Mutating a minibinder against a Bifidobacterium IrrE-like protein

The starting design was a 66-residue minibinder with three helices, set against a largely helical site on an IrrE N-terminal-like domain-containing protein from Bifidobacterium. All structures and binding outcomes here were computed, not measured.

Target: MLIDRRITYTRKRCALVHELVHWRHGDDTSNGCNGGKLEQRCRRETAILLIDPAEYALAERMYDSNPYQIAAELNVTVQVIEDYKNWLHDSVAA

Starting design: RSYKRLKKIIKRFVKDDDDDDGDDDDDDDDDDERLFRRLLGLLGRIFDDDEIKEIKSVFKEVLRES

The two are predicted to dock like this:
């Protein structure tokens, strides 16, 4: 397991945006227990905020859709990349 | 929207970035404020202007407390 300062910073930025999205939705009840659907929406919005579509498209071509390399290029976590890819597939393939 | 929750979120961001490792001038202040300003720009895609103003105001307050 490699621990890199960039990875820690990247996780911090992603967490910040994720918490801000929760704050935006009014999750101050600390219920958080409305569970998977609210959290899924939050993850999707977080990914949309963190990822520029033009940069993602370029990075995807550069790294043959390798999510780990794309995540490093865009300074986000792999989880954010996976959430973004799921959003794209849902939006296009509907 | 909870002001206390927003302030806590911002404090965690600022505090964690504020670890001094001896690189004081170029890395600390520039990285925190620059990244936060970039984050504010990205938030504008989804957040309303009022939400952005509130986030910015809390960020400035947290910096003063630090």
């Amino acid at each position: 397991m490699l621990i890199d300062r960039r990875i820690t910073y990247t996780r911090k930025r992603c967490a910040l945006v994720h918490e801000l999205v929760h704050w935006r939705h009014g999750d101050d009840t600390s219920n958080g227990c409305n569970g998977g659907k609210l959290e899924q929406r939050c993850r999707r919005e977080t990914a949309i905020l963190l990822i520029d579509p033009a940069e993602y498209a370029l990075a995807e071509r550069m790294y043959d859709s390798n999510p780990y390399q794309i995540a490093a290029e865009l300074n986000v976590t792999v989880q954010v990349i996976e959430d973004y890819k799921n959003w794209l597939h849902d939006s296009v393939a509907a | 929207r909870s002001y206390k929750r927003l302030k806590k979120i911002i404090k965690r961001f600022v505090k964690d970035d504020d670890d001094d490792d001896g690189d004081d001038d170029d890395d600390d202040d520039d990285d925190d404020e620059r990244l936060f300003r970039r984050l504010l720009g990205l938030l504008g895609r989804i957040f309303d202007d009022d939400e952005i103003k509130e986030i910015k105001s809390v960020f400035k307050e947290v910096l003063r407390e630090s």

The binder's first helix ran from Leu6, beside target Trp23, to Phe13, against target Lys12 and Leu16. The second placed Leu35 on target Tyr9, Leu39 on Leu16 and Val17, and Leu43 on Leu20 and Leu49. In the following loop, binder Phe47 lay among target Leu20, Val21, Trp23, Arg24 and Leu49. The third helix added a salt bridge from Glu51 to target Arg24 and rested Glu54 and Ile55 against Trp23. This design served as the first lead.

1. With R1M, the predicted interface was about as good as the current lead's. Binder Arg1, at the tip of the chain, had leaned on target Trp23, whereas methionine found no lasting partner. That contact seemed dispensable, and the mutation was not kept.

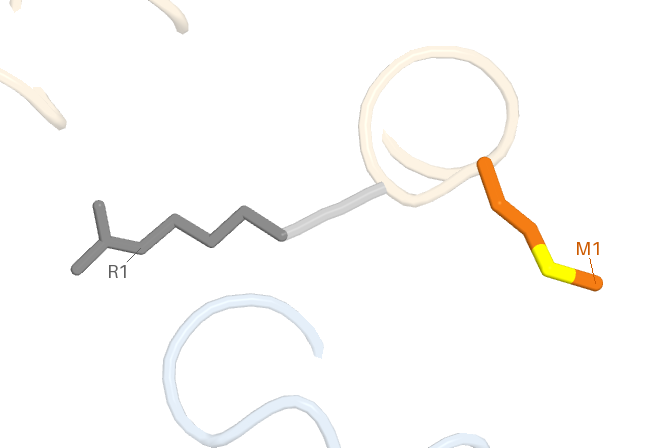
R1M with the old binder laid onto the new pose, old side chain gray and new orange; target residues, blue in close-ups, are too distant to be drawn. Here and below, any dashes link polar atoms that lie close in one sampled model; the discussion ignores those that don't recur across predictions.

2. The candidate carrying R1K, L6K, V14N and E51I behaved in the model as a severely compromised binder and was dropped. It could not be placed reliably on the target. Binder Arg1 and Leu6 had touched target Trp23, Val14 had grazed Lys12, and Glu51 had paired with Arg24. Putting a charge at hydrophobic position 6 may have hurt, but the four effects could not be separated.

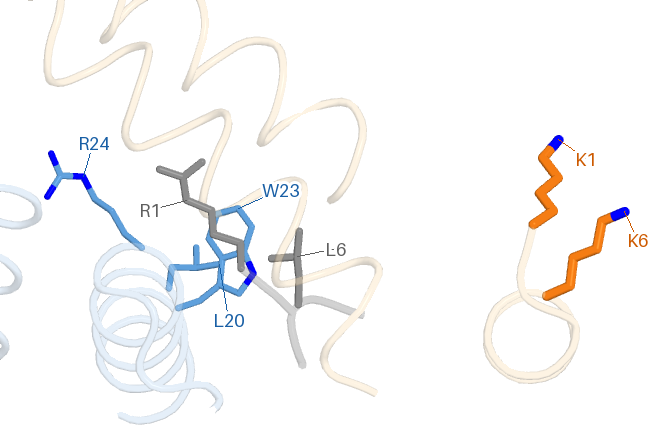
R1K and L6K laid onto the earlier pose, with target Leu20, Trp23 and Arg24.

3. With E51R included, the binder was expected to track the current lead closely. Position 51, in the third helix, gave up its salt bridge to target Arg24 and lay against Trp23 instead, while binder Ser2 gained a hydrogen bond to Trp23. The bridge was apparently replaceable, and the lead was unchanged.

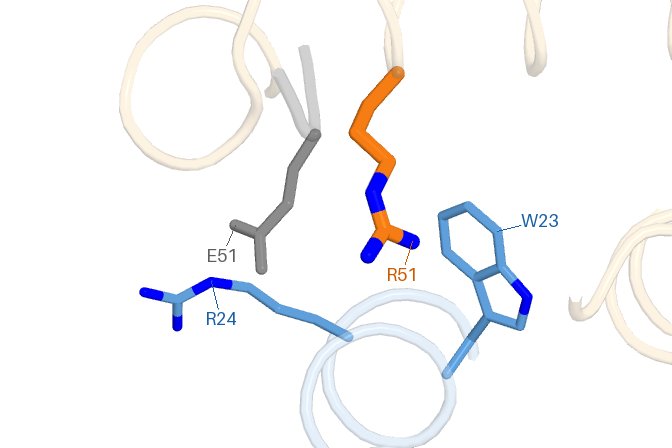
E51R beside target Trp23 and Arg24.

4. For L6W, L35R, L42M and F47E together, the predicted interface was far worse than the current lead's, and all were discarded. No dependable binding arrangement emerged. Binder Leu6 had met target Trp23, Leu35 had met Tyr9, and Leu42 had brushed Leu49. Glutamate seemed especially ill suited to the largely hydrophobic surroundings of binder Phe47, although F47E was not tested alone.

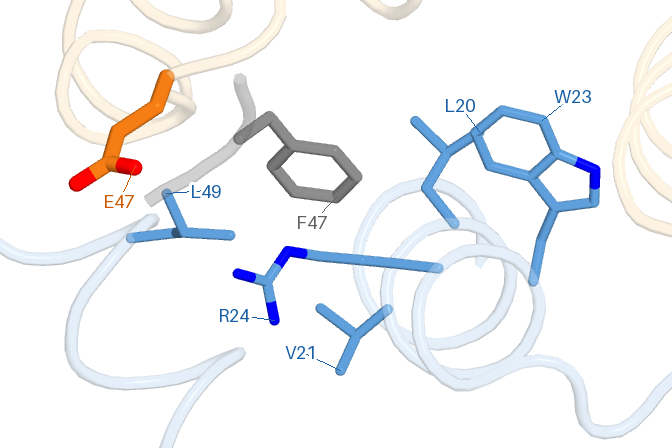
F47E laid onto the earlier pose, with target Leu20, Val21, Trp23, Arg24 and Leu49.

5. Variant L39V was modelled as an improved binder and became the current lead. Valine, in the second helix, kept leucine's contacts with target Leu16 and Val17. Binder Phe36 now reached Leu16 too, although binder Arg38 came near the like-charged target Arg13. The shorter side chain may have let the helix settle more comfortably.

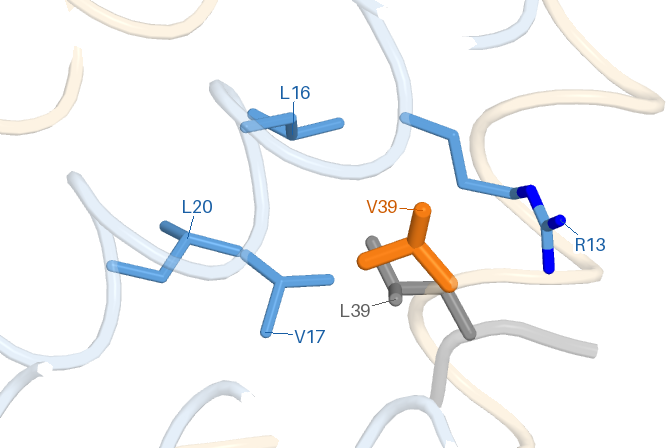
L39V among target Arg13, Leu16, Val17 and Leu20.

6. With S2I and L35Y, the binder was predicted to underperform the current lead, so neither was kept. Binder position 2 retained its backbone hydrogen bond to target Trp23. In the current lead, Leu35 had touched target Tyr9, Lys12 and Arg13, but tyrosine lost Lys12. The ring may have fitted poorly, though S2I could have contributed.

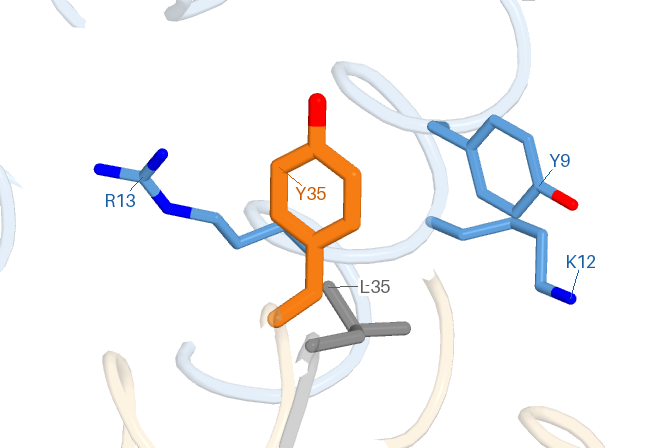
L35Y beside target Tyr9, Lys12 and Arg13.

7. The predicted interface for R1S with L42T was better than the current lead's, and both were carried forward. Binder position 1 had no persistent contact before or after. In the second helix, Leu42 had touched target Leu50, while threonine reached both Leu49 and Leu50. Its compact, branched shape plausibly suited that surface, but the gain belonged to the pair.

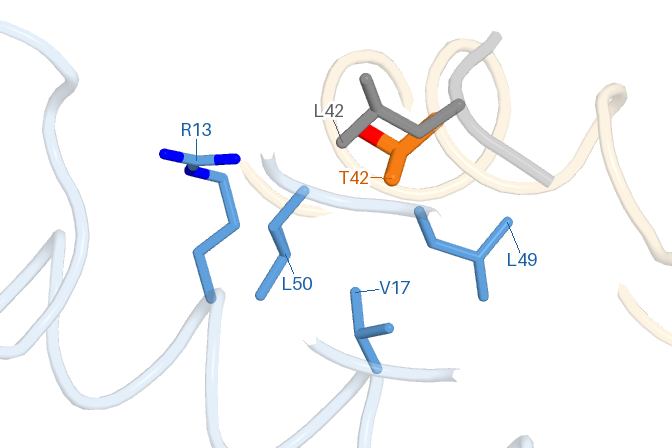
L42T with target Arg13, Val17, Leu49 and Leu50.

8. Combining I9W and R45Y gave a greatly compromised binder in the model, and the lead stood. The candidate had no trustworthy placement. Binder Ile9 had fitted against target Glu19 and Trp23, where tryptophan may have been too large. Binder Arg45 had hydrogen-bonded to the backbone of target Ile48 and Ile51, which tyrosine would struggle to reproduce. Either mutation could have been responsible.

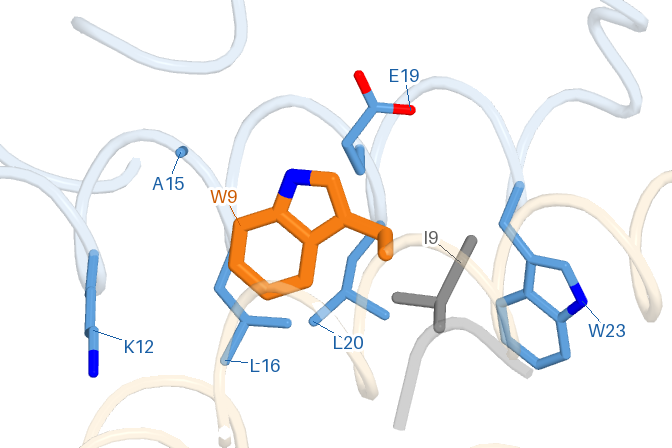
I9W amid target Lys12, Leu16, Glu19, Leu20 and Trp23.

9. With D31Q and R38E, the binder was expected to outbind the current lead, and this candidate replaced it. Both mutations lay in the second helix. Gln31 reached target Tyr9, where aspartate had made no regular contact. Glu38 hydrogen-bonded to Tyr9 and removed the positive charge next to target Arg13. Relieving that repulsion probably helped, though neither mutation was isolated.

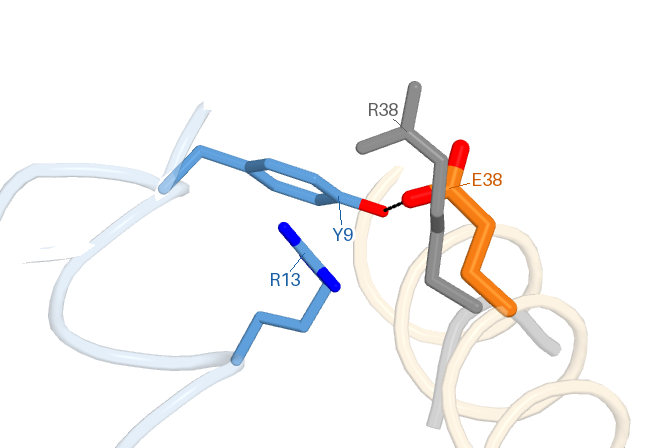
R38E near target Tyr9 and Arg13.

10. For Q31A, I46R, E54I and I55F, the predicted interface roughly matched the current lead's, and none was retained. Binder Ala31 only skimmed target Tyr9. Arg46 kept target Leu49 but exchanged Arg24 for Ile48, Ile54 stayed on Trp23, and Phe55 held Leu20 but lost Trp23. A new salt bridge from binder Glu38 to target Arg13 may have offset the losses.

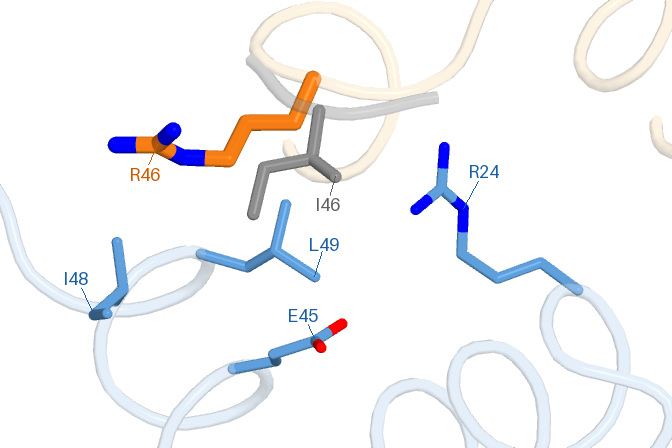
I46R with target Arg24, Glu45, Ile48 and Leu49.

11. The candidate with D26A, Q31F, L35I and S66Q was modelled as an improved binder and took over as the current lead. Binder positions 26 and 66 stayed clear of the target. Phe31 spread across target Arg5, Thr8 and Tyr9, where glutamine had touched only Tyr9. Ile35 kept target Tyr9, Lys12 and Arg13 while releasing Leu16. Salt bridges also formed from binder Asp16 to target Arg11 and from binder Asp32 to target Lys12. The ring's wider coverage and these charge pairs were plausible contributors to a shared gain.

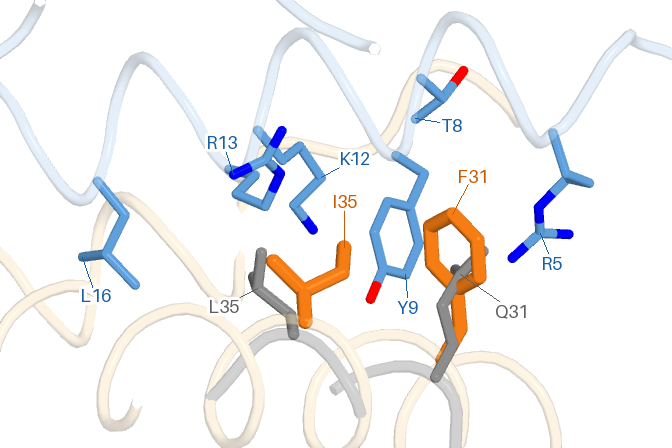
L35I and Q31F against target Arg5, Thr8, Tyr9, Lys12, Arg13 and Leu16.

12. With E54D, the binder was predicted to stay level with the current lead, which remained in place. The shorter aspartate no longer reached target Trp23 from the third helix, suggesting that this contact contributed little.

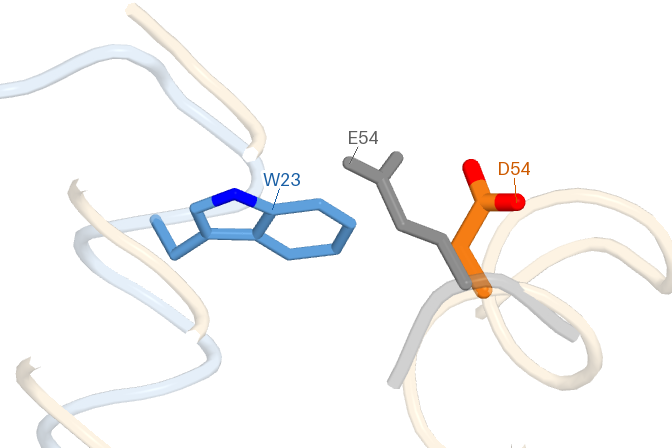
E54D near target Trp23.

13. The computed interface for K8R was about equal to the current lead's, and the mutation was left out. Neither lysine nor arginine at this first-helix position held on to the target, so a swap that preserved the charge had little to alter.

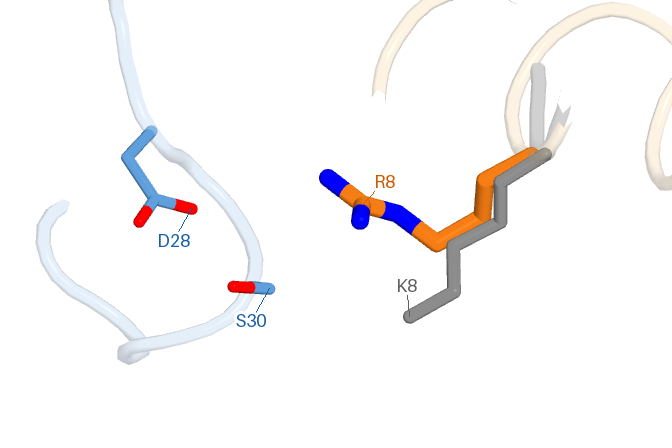
K8R with target Asp28 and Ser30.

14. The L6F and F31W candidate was a badly compromised binder by prediction and was set aside. Binder Phe6 added target Leu20 to the existing Trp23 contact, while Trp31 kept target Arg5 and Tyr9 but lost Thr8. The binder's own Arg5 left target Trp23 and Gly26. One or both larger rings may have shifted the fit, though these modest contact changes hardly explained so large a drop.

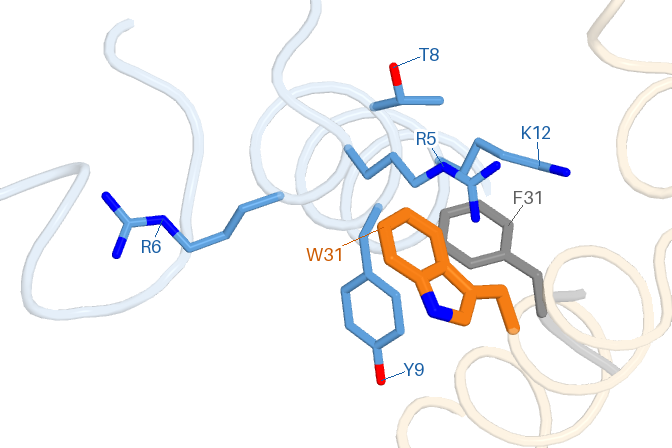
F31W with target Arg5, Arg6, Thr8, Tyr9 and Lys12.

15. With I35F, the binder was expected to fall short of the current lead, so isoleucine stayed. Phenylalanine kept target Tyr9, Lys12 and Arg13 and added Leu16, but binder Arg5 and Ile9 both lost target Trp23. Together with the earlier tyrosine candidate, this suggested that a ring at position 35 disturbs the fit elsewhere, even when it touches more of the target.

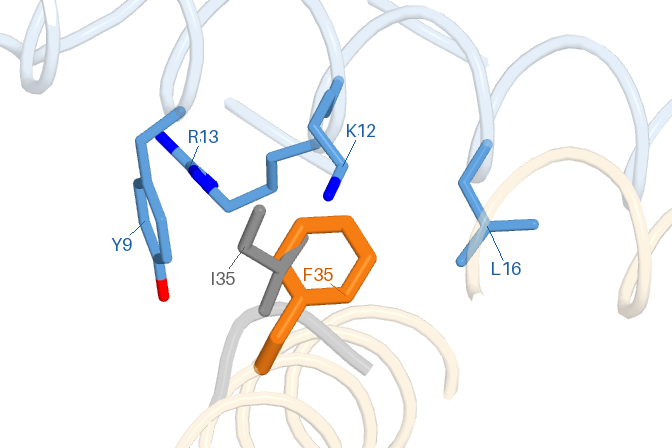
I35F against target Tyr9, Lys12, Arg13 and Leu16.

16. For R5A, the predicted interface was on a par with the current lead's, and the mutation was not adopted. Binder Arg5, in the first helix, had rested on target Trp23 and Gly26, whereas alanine only brushed Trp23. The long side chain appeared to be optional.

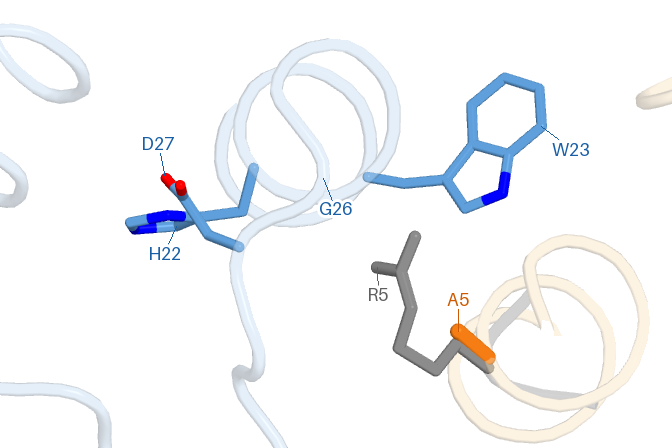
R5A near target His22, Trp23, Gly26 and Asp27.

17. The variant with F31M, E38R, F47N and E54F was modelled as a far weaker binder and was rejected. It found no reliable position on the target. The mutations removed the binder's ring at 31, restored a positive charge at 38 opposite target Arg13, enlarged residue 54 beside target Trp23, and made residue 47 polar next to target Leu20 and Val21. Both candidates lacking Phe47 had fared this way, though each carried other mutations.

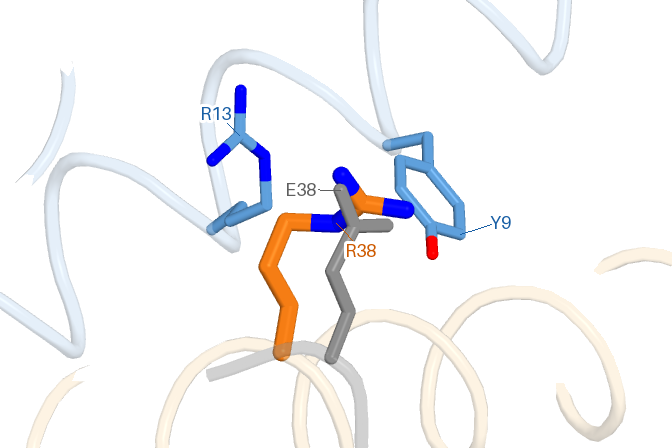
E38R laid onto the earlier pose, with target Tyr9 and Arg13.

18. With T42A and I55Y, the binder was predicted to trail the current lead by a wide margin, and both were dropped. Binder Ala42 lost target Leu50 and scarcely reached Leu49. Tyr55 kept target Leu20 but lost Trp23, and binder Asp16 lost its bridge to target Arg11. Phe55 had also lost Trp23 without an overall penalty, so the shortened residue 42 or tyrosine's hydroxyl seemed likelier causes.

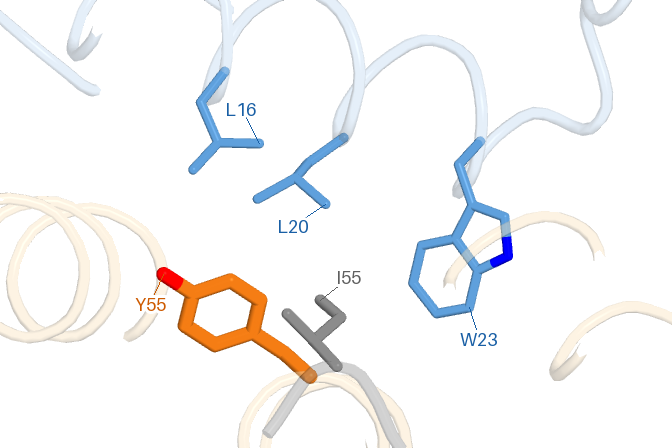
I55Y with target Leu16, Leu20 and Trp23.

19. The predicted interface for K8R with D19G was much like the current lead's, so the lead was retained. Neither binder position, 8 in the first helix or 19 in the acidic loop, engaged the target consistently before or after, which fitted the neutral result.

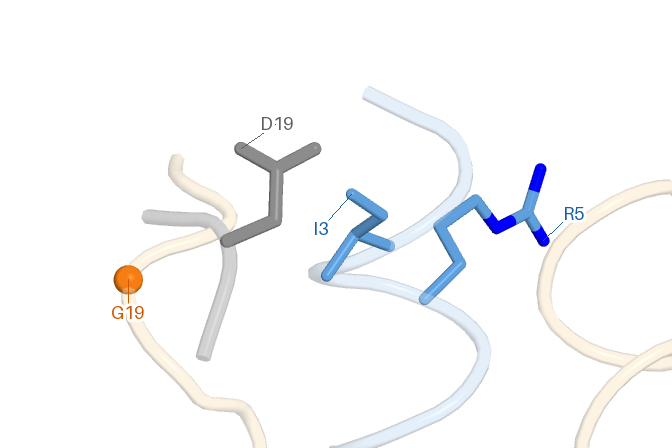
D19G with target Ile3 and Arg5.

The best design overall was candidate 11, carrying R1S, D26A, D31F, L35I, R38E, L39V, L42T and S66Q. Its interface was modelled with confidence, and it was predicted to bind far better than the starting design.

Final design: SSYKRLKKIIKRFVKDDDDDDGDDDADDDDFDERIFREVLGTLGRIFDDDEIKEIKSVFKEVLREQ

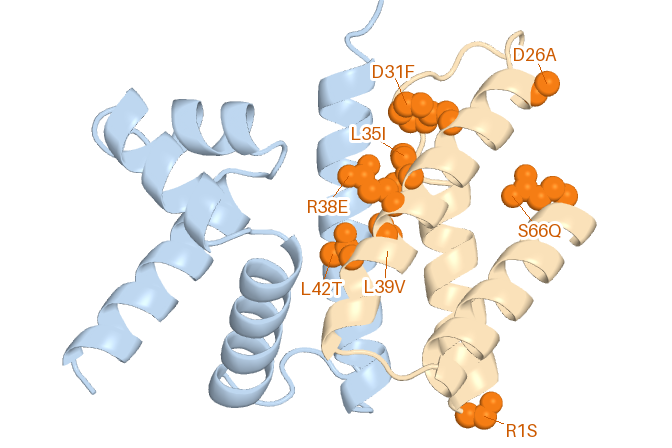
The final complex, target pale blue and binder pale orange, with side chains that differ from the start shown as orange spheres.

The predictions favored compact, branched side chains along the binder's second helix: Ile35 against target Tyr9, Lys12 and Arg13, Val39 against Leu16 and Val17, and Thr42 against Leu49 and Leu50. They also favored phenylalanine at 31, across target Arg5, Thr8 and Tyr9, and glutamate at 38, pairing with Tyr9 and Arg13. Binder Asp16, Asp18 and Asp32 supplied further negative charge for target Arg11 and Lys12. Of the gains, only L39V was isolated.

Around target Leu20 and Trp23, the favored designs kept hydrophobic Leu6, Ile9, Leu43, Phe47 and Ile55, with binder Arg45 bonding to the target backbone nearby. Binder positions 1, 5, 8, 19, 51 and 54 tolerated the conservative or single mutations tried there.

The predictions argued most directly against a ring at binder position 35. On evidence from combined mutations, they also discouraged a polar residue at 47, a positive charge at 38, alanine at 42, tyrosine at 45 or 55, and added bulk at 6, 9 or 31.